# Side-chain swaps in a nanobody designed against a glutaredoxin family protein

The target is a glutaredoxin family protein from an unclassified member of the Porticoccaceae, and the sequence used may represent a single domain of it.

Target sequence: MRTAVLYIGTACHLCDFAKKILEPIFESKEWDLKKVNINTSDTLREKYGNSIPVVSFPSGKEKGWPFTESQIRDLVKSEDESIYN

The binder is a nanobody (VHH), with three variable loops, CDR1 to CDR3, on a supporting framework.

Starting nanobody sequence: EVQLVESGGGLVQPGGSLRLSCAASGFTSGIVFMAWFRQAPGKEREGVSGIDINTGTTYYADSVKGRFTISSDNAKNTVYLQMNSLRPEDTAVYYCARYEYRGGSSSGREIYEYWGKGTLVTVSS

The predicted pose of the binder on its target:
């Protein structure tokens, strides 16, 4: 099962919009969506602290908010094609 | 000083319509995302609709797609939520939120979050 990571914060209301876009897409594609609170790691805070929410894919590709359903579906398709190629 | 003022809430029958307004003042220039959230009694605040002020891209919760329309008038620094086909489940306090992306440290932009005080929408026969 493929896993994408959504980087979030403790009181991130903007992440609500990100989750609503991402969860149906990944569920329909049978991907897992792991949510990671960046405040659990100094490294994550340094990397993402001013830019959450950010979604990260197995290839290392990332997309920060704002993003659209179409953009995320294109990224998922690209990840699936990369693995099978 | 940043201020957000919501207006347009009220009592309406099921199937009715309301238009909410959120007027913003005291803001600096920058990249801006504005959104409506709502909170019903005993429930958590949830995202309803949002708009990227710079691109015009709009976002909707599934529960309101096709019934609600978000728009902006950038000359007036005002965002609107046109709510049609209202249902009792839409009853909540509606909050306007503004997100400003400003230049920050070398690690990236900082996000500043601002909230209005809310406007009550009641949908009841």
């Amino acid at each position: 099962m493929r896993t994408a990571v959504l980087y979030i914060g403790t009181a991130c209301h903007l992440c609500d919009f990100a989750k609503k876009i991402l969860e149906p897409i990944f569920e329909s594609k049978e991907w897992d969506l792991k949510k990671v609170n960046i405040n659990t790691s100094d490294t994550l805070r340094e990397k993402y602290g001013n830019s959450i929410p950010v979604v990260s894919f197995p290839s290392g590709k990332e997309k920060g908010w704002p993003f659209t359903e179409s953009q995320i579906r294109d990224l998922v398709k690209s990840e699936d094609e990369s693995i099978y190629n | 000083e940043v201020q957000l003022v919501e207006s347009g809430g009220g009592l309406v029958q099921p199937g009715g319509s309301l238009r909410l307004s959120c007027a913003a003042s005291g803001f600096t220039s920058g990249i801006v995302f504005m959104a409506w959230f709502r909170q019903a009694p005993g429930k958590e605040r949830e995202g309803v609709s949002g708009i990227d002020i710079n691109t015009g891209t709009t976002y909707y919760a599934d529960s309101v797609k096709g019934r609600f329309t978000i728009s902006s008038d950038n000359a007036k620094n005002t965002v609107y939520l046109q709510m049609n086909s209202l249902r009792p489940e839409d009853t909540a306090v509606y909050y306007c939120a503004r997100y400003e992306y400003r230049g920050g440290s070398s690690s990236g932009r900082e996000i500043y979050e601002y909230w209005g005080k809310g406007t009550l929408v009641t949908v009841s026969s």

The site on the target spans a helical stretch from His13 to Ile21, the segment from Asn50 to Val54, and a strand and loop from Glu62 to Thr68. Residues are numbered sequentially along each chain, not by an antibody convention.

All structures and binding outcomes here are computed, and none comes from an experiment. Each design is made from the best one so far, called the baseline, and compared with it. Every swap is in the nanobody.

## 1. Positions 99, 101, 107 and 108

Four CDR3 swaps come together: tyrosine 99 to histidine, tyrosine 101 to tryptophan, serine 107 to tyrosine and glycine 108 to tyrosine. Predicted affinity falls sharply.

In the starting nanobody, Tyr99 rests against the target's Leu14, Tyr101 grazes Leu14 and Trp65, and positions 107 and 108 make no lasting contact. The variant has no reliable binding pose. Three larger rings may overcrowd the loop, or histidine may be a poor partner for leucine, but these effects cannot be separated. The starting design remains the baseline.

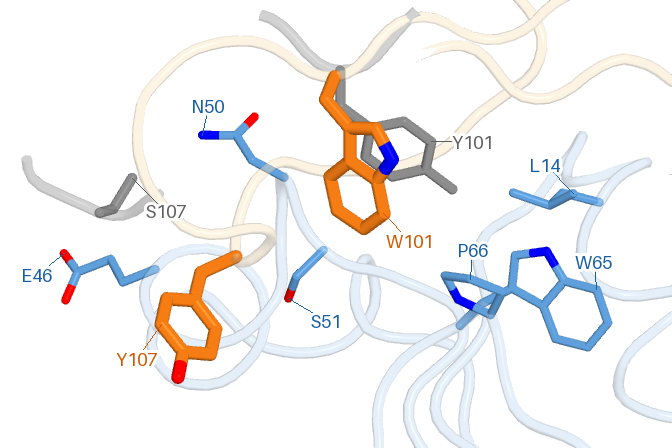
Tyrosine 101 to tryptophan and serine 107 to tyrosine, laid onto the earlier pose near target Leu14, Asn50, Ser51, Trp65 and Pro66, with old side chains gray, new ones orange and target residues blue. Here and below, any dashes link polar atoms that lie close in one sampled model; the description keeps to bonds found in a majority of the models.

## 2. Positions 33 and 108

This design changes phenylalanine 33 to tryptophan in CDR1 and glycine 108 to proline in CDR3. The modelled interaction is essentially unchanged.

Phe33 lies against a nonpolar cluster on the target, formed by Leu14, Phe17 and Trp65. Tryptophan keeps Leu14 and Trp65 but loses Phe17, while Pro108 only brushes the target's Ser51 and Glu62. Both swaps may be neutral, or their effects may cancel. Neither is kept.

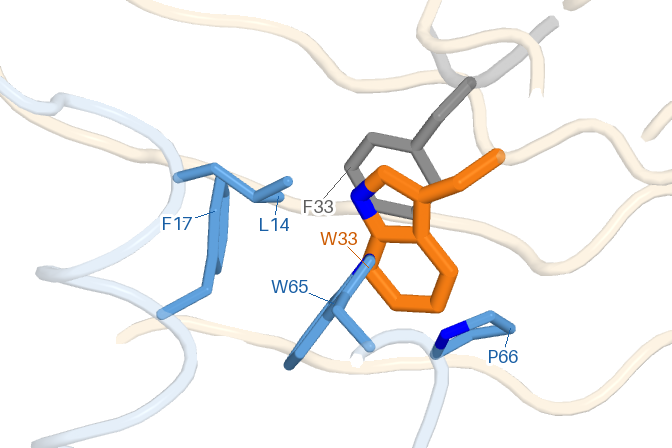
Phenylalanine 33 to tryptophan, with target Leu14, Phe17, Trp65 and Pro66.

## 3. Position 101

With a single CDR3 swap, tyrosine 101 to phenylalanine, predicted affinity rises.

The tyrosine only skims the target's Leu14 and Trp65, whereas phenylalanine settles against Trp65 and Pro66. Removing the hydroxyl probably lets the ring sit closer to this nonpolar surface without burying a polar group. Further along CDR3, Ser106 gains a main-chain hydrogen bond with the target's Gly64, and Ser107 comes up against Glu62. This design becomes the baseline.

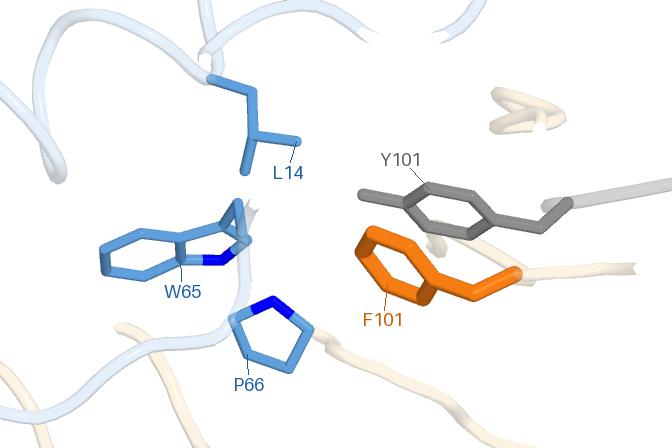
Tyrosine 101 to phenylalanine, with target Leu14, Trp65 and Pro66.

## 4. Positions 108 and 110

Two CDR3 swaps are combined, glycine 108 to valine and glutamate 110 to isoleucine. The modelled interaction gets much stronger.

Gly108 has only a glancing contact with the target's Ser51, but valine nestles against Val54, Glu62 and Lys63. Although the last two are charged, their side chains have hydrocarbon stems that can suit a small nonpolar neighbor. Glu110 leans on the target's Asn50, while Ile110 only grazes Asn50 and Ser51.

The loop's hydrogen bonds also shift. Ser106 loses its bond to the target's Gly64, Ser107 trades packing against Glu62 for a bond to its backbone, and the backbone of Arg109 bonds to Ser51. Val108 has the more evident new contacts, but neither swap is tested alone. Both enter the baseline.

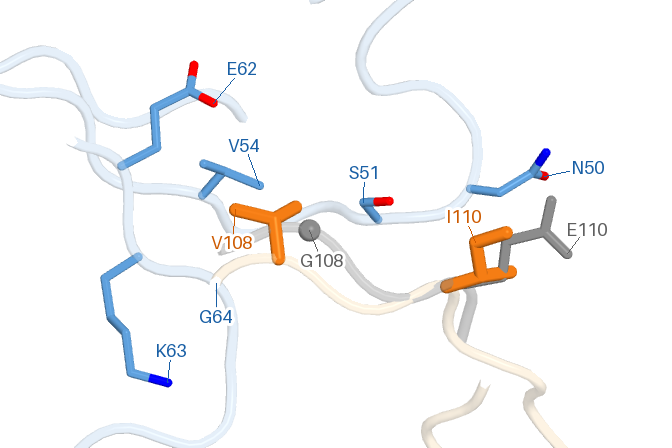
Glycine 108 to valine and glutamate 110 to isoleucine, with target Asn50, Ser51, Val54, Glu62, Lys63 and Gly64.

## 5. Position 109

Changing arginine 109 to tyrosine in CDR3 makes predicted affinity fall steeply.

Arg109 bonds to the target's Ser51 through its backbone, which tyrosine could in principle do equally well. Yet the variant cannot be placed on the target with confidence. The contacts do not explain this result, and the baseline keeps its arginine.

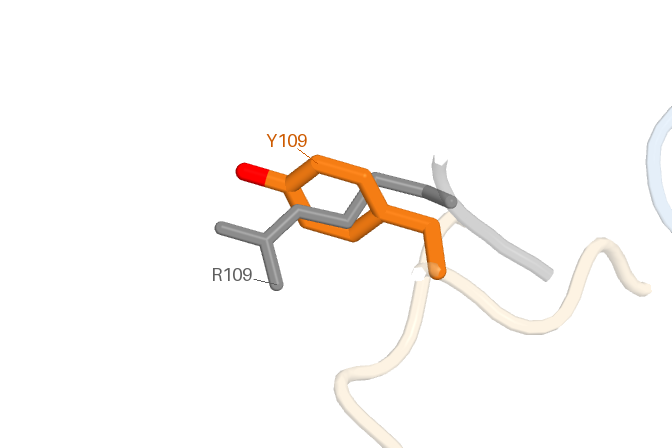
Arginine 109 to tyrosine, laid onto the earlier pose, with no target residue close enough to be drawn.

## 6. Position 111

The swap is isoleucine 111 to leucine, also in CDR3, and the modelled interaction gets much weaker.

Ile111 fits against the target's Leu14 and Ser51 and forms a main-chain hydrogen bond with Asn50. Leucine preserves the bond but loses the packing. The two side chains are isomers that branch at different carbons, so shape appears to matter here as well as hydrophobicity. Isoleucine is retained.

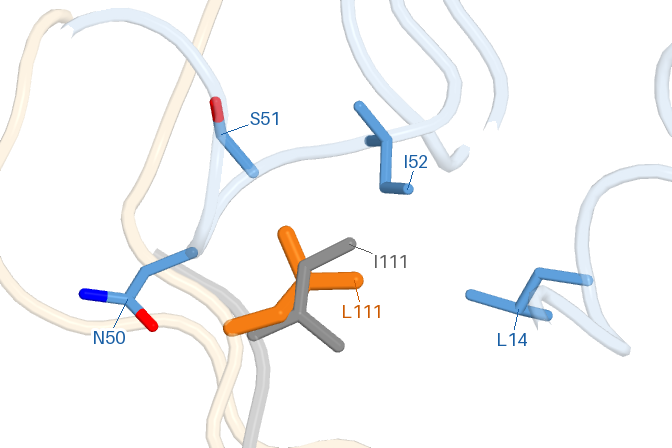
Isoleucine 111 to leucine, with target Leu14, Asn50, Ser51 and Ile52.

## 7. Position 50

In CDR2, glycine 50 to serine brings a large fall in predicted affinity.

Gly50 lightly touches the target's Phe17, a ring also contacted by the nanobody's Phe33, Ala35, Phe37 and Tyr59. With serine, no dependable pose emerges. There may be too little room beside that ring for even a small side chain, especially a polar one. The baseline stands.

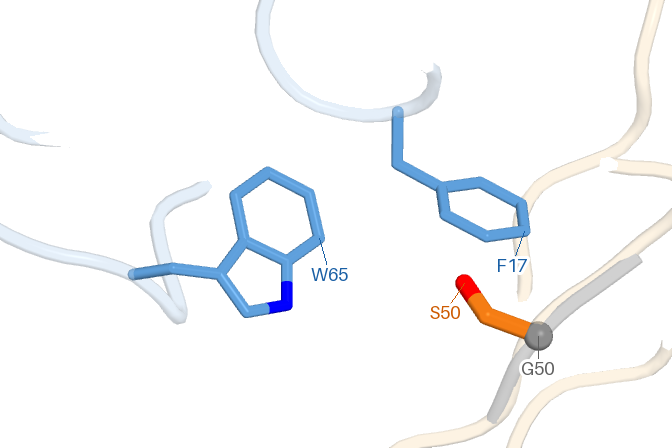
Glycine 50 to serine, laid onto the earlier pose, with target Phe17 and Trp65.

## 8. Positions 107 and 109

This design pairs serine 107 to glycine with arginine 109 to tyrosine, both in CDR3. The modelled interaction is far weaker than the baseline's.

Ser107 bonds to the backbones of the target's Glu62 and Gly64. Glycine, which has no hydroxyl, keeps only the main-chain bond to Gly64. Tyr109 maintains the backbone bond to the target's Ser51. The missing bond may contribute, but Tyr109 alone already lowers predicted affinity in design 5, so the loss cannot be assigned to glycine. The pair is not adopted.

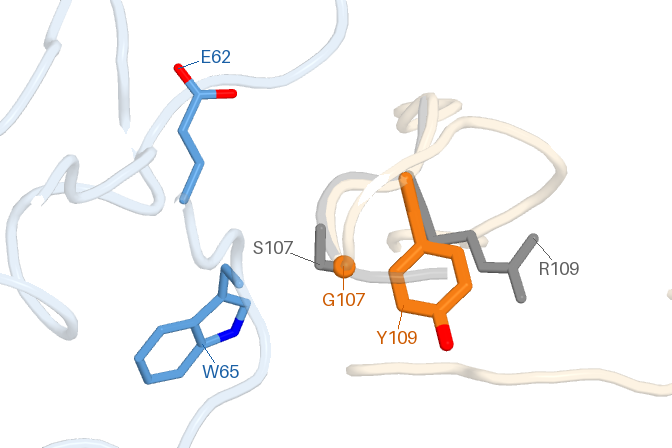
Serine 107 to glycine and arginine 109 to tyrosine, with target Glu62 and Trp65.

## 9. Position 33

Predicted affinity falls markedly with the CDR1 swap phenylalanine 33 to histidine.

Phe33 spans the target's Leu14, Phe17 and Trp65, whereas the histidine variant has no well-defined pose. Histidine is aromatic too, but smaller and much more polar. Taken with the tolerance of tryptophan in design 2, this suggests that the cluster prefers a large hydrophobic ring. Phe33 stays.

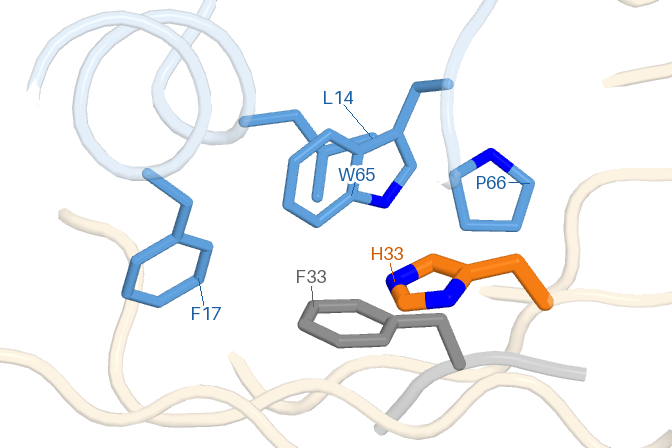
Phenylalanine 33 to histidine, with target Leu14, Phe17, Trp65 and Pro66.

## 10. Positions 33, 59, 99 and 107

The swaps span all three loops: phenylalanine 33 to isoleucine, tyrosine 59 to glutamate, tyrosine 99 to lysine and serine 107 to glutamate. The modelled interaction weakens greatly.

In the baseline, the three aromatic residues together cover the target's Leu14, Phe17, Ile21 and Trp65. Tyr59 also bonds to the backbone of Phe67, and Ser107 to those of Glu62 and Gly64. The variant yields no trustworthy pose. Removing rings and placing charges against a nonpolar surface is a plausible cause, though no single swap can be blamed. All four are discarded.

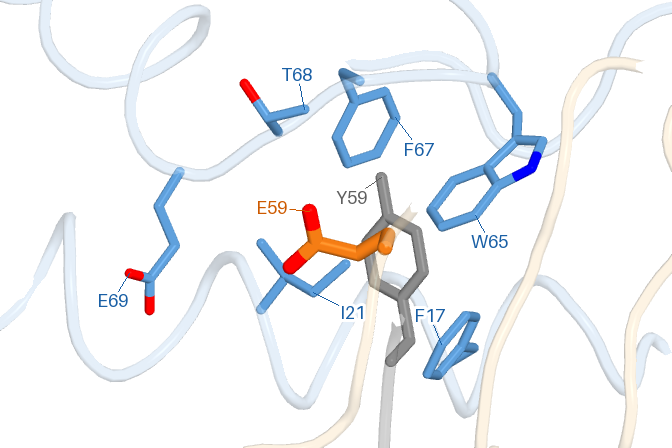
Tyrosine 59 to glutamate, with target Phe17, Ile21, Trp65, Phe67 and Thr68.

## 11. Position 52

When CDR2 receives the swap aspartate 52 to phenylalanine, predicted affinity falls a long way.

Asp52 scarcely reaches the target's Pro66. Phenylalanine makes fuller contact, lying against both Trp65 and Pro66, but the nanobody's Tyr59 loses its hydrogen bond to the target's Phe67 backbone. The bulky ring may gain its contacts by disturbing a neighbor that is already well placed. The baseline is unchanged.

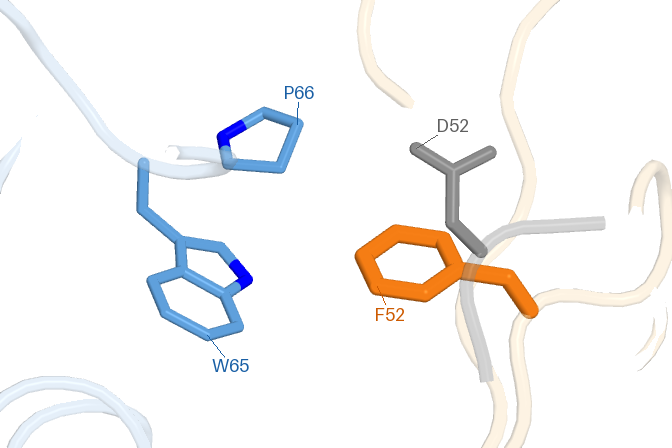
Aspartate 52 to phenylalanine, with target Trp65 and Pro66.

## 12. Positions 50, 99, 107 and 109

Glycine 50 to proline in CDR2 joins tyrosine 99 to isoleucine, serine 107 to aspartate and arginine 109 to histidine in CDR3. The result is a much weaker modelled interaction.

The original residues contact the target at Phe17, Leu14, the Glu62 and Gly64 backbones, and Ser51, respectively. The variant's placement is too uncertain for new contacts to be assigned. Proline could crowd Phe17 or distort the nanobody backbone, and aspartate could repel Glu62, but neither possibility is isolated. None of the swaps is carried forward.

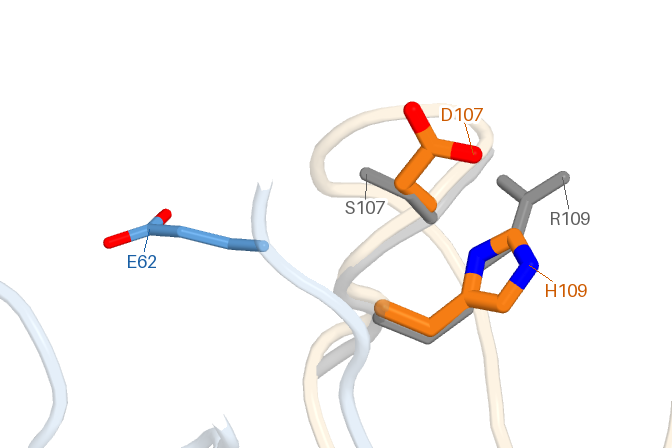
Serine 107 to aspartate and arginine 109 to histidine, with target Glu62.

## 13. Position 59

A lone CDR2 swap, tyrosine 59 to methionine, sends predicted affinity sharply down.

Tyr59 lies against the target's Phe17, Ile21 and Trp65 while hydrogen bonding to the Phe67 backbone. The methionine variant finds no convincing pose. Methionine is hydrophobic but offers neither a flat ring nor a hydroxyl, and either or both may be needed. Tyrosine remains in the baseline.

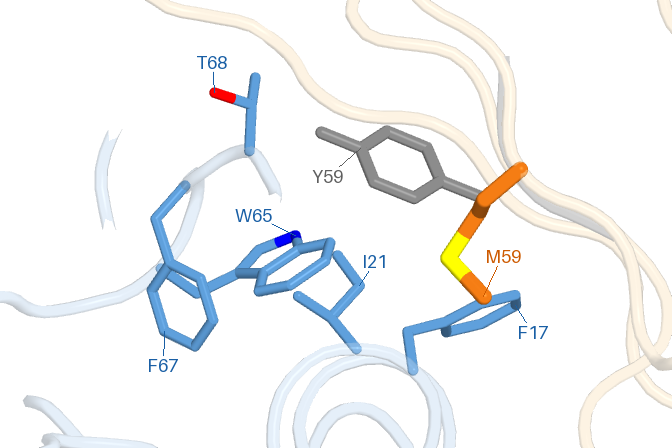
Tyrosine 59 to methionine, laid onto the earlier pose, with target Phe17, Ile21, Trp65, Phe67 and Thr68.

## 14. Position 101

After the CDR3 swap phenylalanine 101 to valine, the modelled interaction gets weaker.

Phenylalanine reaches both Trp65 and Pro66 on the target, but the shorter valine reaches only Trp65. The nanobody's Ile111 gains contact with Trp65 while Tyr59 loses it. Hydrogen bonds from the nanobody's Gly47 to the target's Asp16, and from Ser107 to the Glu62 backbone, also disappear. The ring therefore seems to help seat the wider interface, and Phe101 is kept.

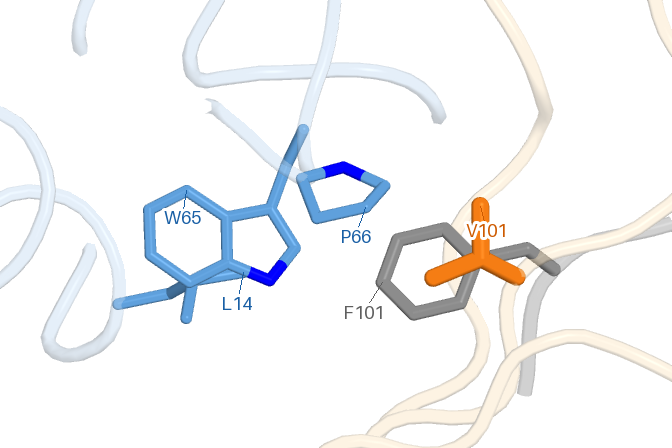
Phenylalanine 101 to valine, with target Leu14, Trp65 and Pro66.

## 15. Positions 28, 52, 107 and 109

This design combines threonine 28 to serine in CDR1, aspartate 52 to valine in CDR2, and serine 107 to glycine and arginine 109 to tyrosine in CDR3. Predicted affinity rises.

Position 28 has no persistent target contact before or after. Val52 rests against the target's Pro66, which aspartate only brushes. As in design 8, Gly107 keeps the bond to Gly64 but not to Glu62, and Tyr109 keeps the backbone bond to Ser51.

Because that CDR3 pair alone greatly lowers predicted affinity, the reversal depends on Ser28, Val52 or both. Val52 is the likelier contributor, offering Pro66 a nonpolar partner without the bulk of phenylalanine, but it is never tested separately. All four swaps pass into the baseline.

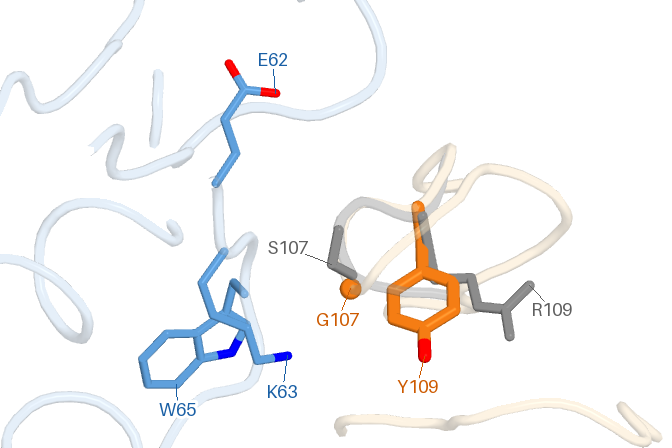
Serine 107 to glycine and arginine 109 to tyrosine, with target Glu62, Lys63 and Trp65.

## 16. Positions 31 and 111

With isoleucine 31 to lysine in CDR1 and isoleucine 111 to threonine in CDR3, predicted affinity falls.

Lys31 preserves isoleucine's contact with the target's Pro66 but brings a positive charge close to Lys63. Thr111 keeps the main-chain bond to the target's Asn50 and, like leucine earlier, loses the packing against Leu14 and Ser51. The nanobody's Phe101 gains contact with Leu14. Charge repulsion and lost packing could each contribute, and neither swap is retained.

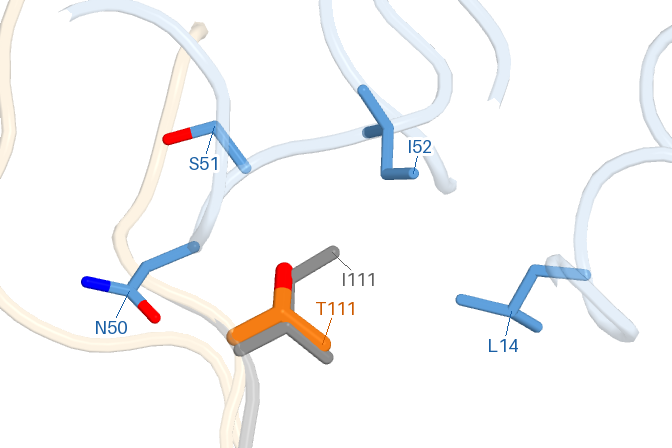
Isoleucine 111 to threonine, with target Leu14, Asn50, Ser51 and Ile52.

## The resulting nanobody

Design 15 is the best overall, with a confidently modelled interface and a much higher predicted affinity than the starting nanobody. It carries Phe101 from design 3, Val108 and Ile110 from design 4, and its own Ser28, Val52, Gly107 and Tyr109.

Final nanobody sequence: EVQLVESGGGLVQPGGSLRLSCAASGFSSGIVFMAWFRQAPGKEREGVSGIVINTGTTYYADSVKGRFTISSDNAKNTVYLQMNSLRPEDTAVYYCARYEFRGGSSGVYIIYEYWGKGTLVTVSS

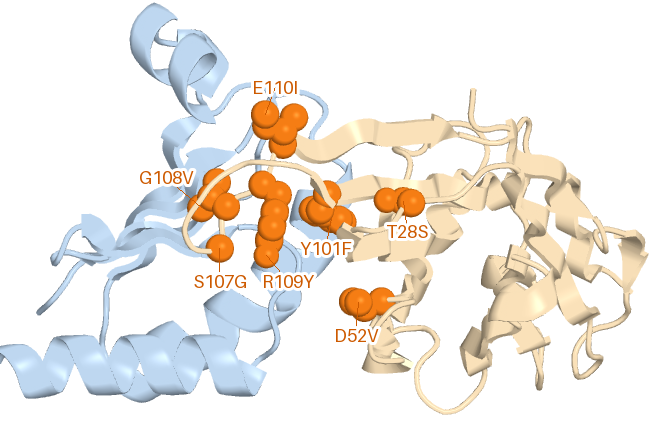
The whole final complex, with the target pale blue, the nanobody pale orange and side chains that differ from the start shown as orange spheres.

## What the predictions favor

The predictions favor aromatic side chains over the target's nonpolar surface of Leu14, Phe17, Ile21, Trp65 and Pro66. The nanobody supplies a large hydrophobic ring at 33, tyrosine at 59 with its bond to the Phe67 backbone, and phenylalanine at 101 in preference to tyrosine or valine. Tyr99 covers Leu14, although it is never varied alone.

Around these rings, the favored residues are glycine at 50 beside the target's Phe17 and isoleucine at 111 against Leu14 and Ser51. Small nonpolar side chains also appear suitable at 52, against Pro66, and at 108, against Val54, Glu62 and Lys63, though both valines arrive with other swaps.

CDR3 adds backbone hydrogen bonds from positions 107, 109 and 111 to the target's Gly64, Ser51 and Asn50. The framework, which is not varied, surrounds the target's His13 with Phe37, Arg45 and Trp115, bonds to Asp16 through Gly47, and forms a salt bridge from its Asp62 to the target's Lys20.

The predictions argue against histidine at 33, methionine at 59, leucine at 111, serine at 50 and a bulky ring at 52. Less certainly, they discourage charges on the nonpolar surface or a positive charge near the target's Lys63. Gly107 and Tyr109 are favored only alongside Ser28 and Val52, so they should not be transferred to another design on their own.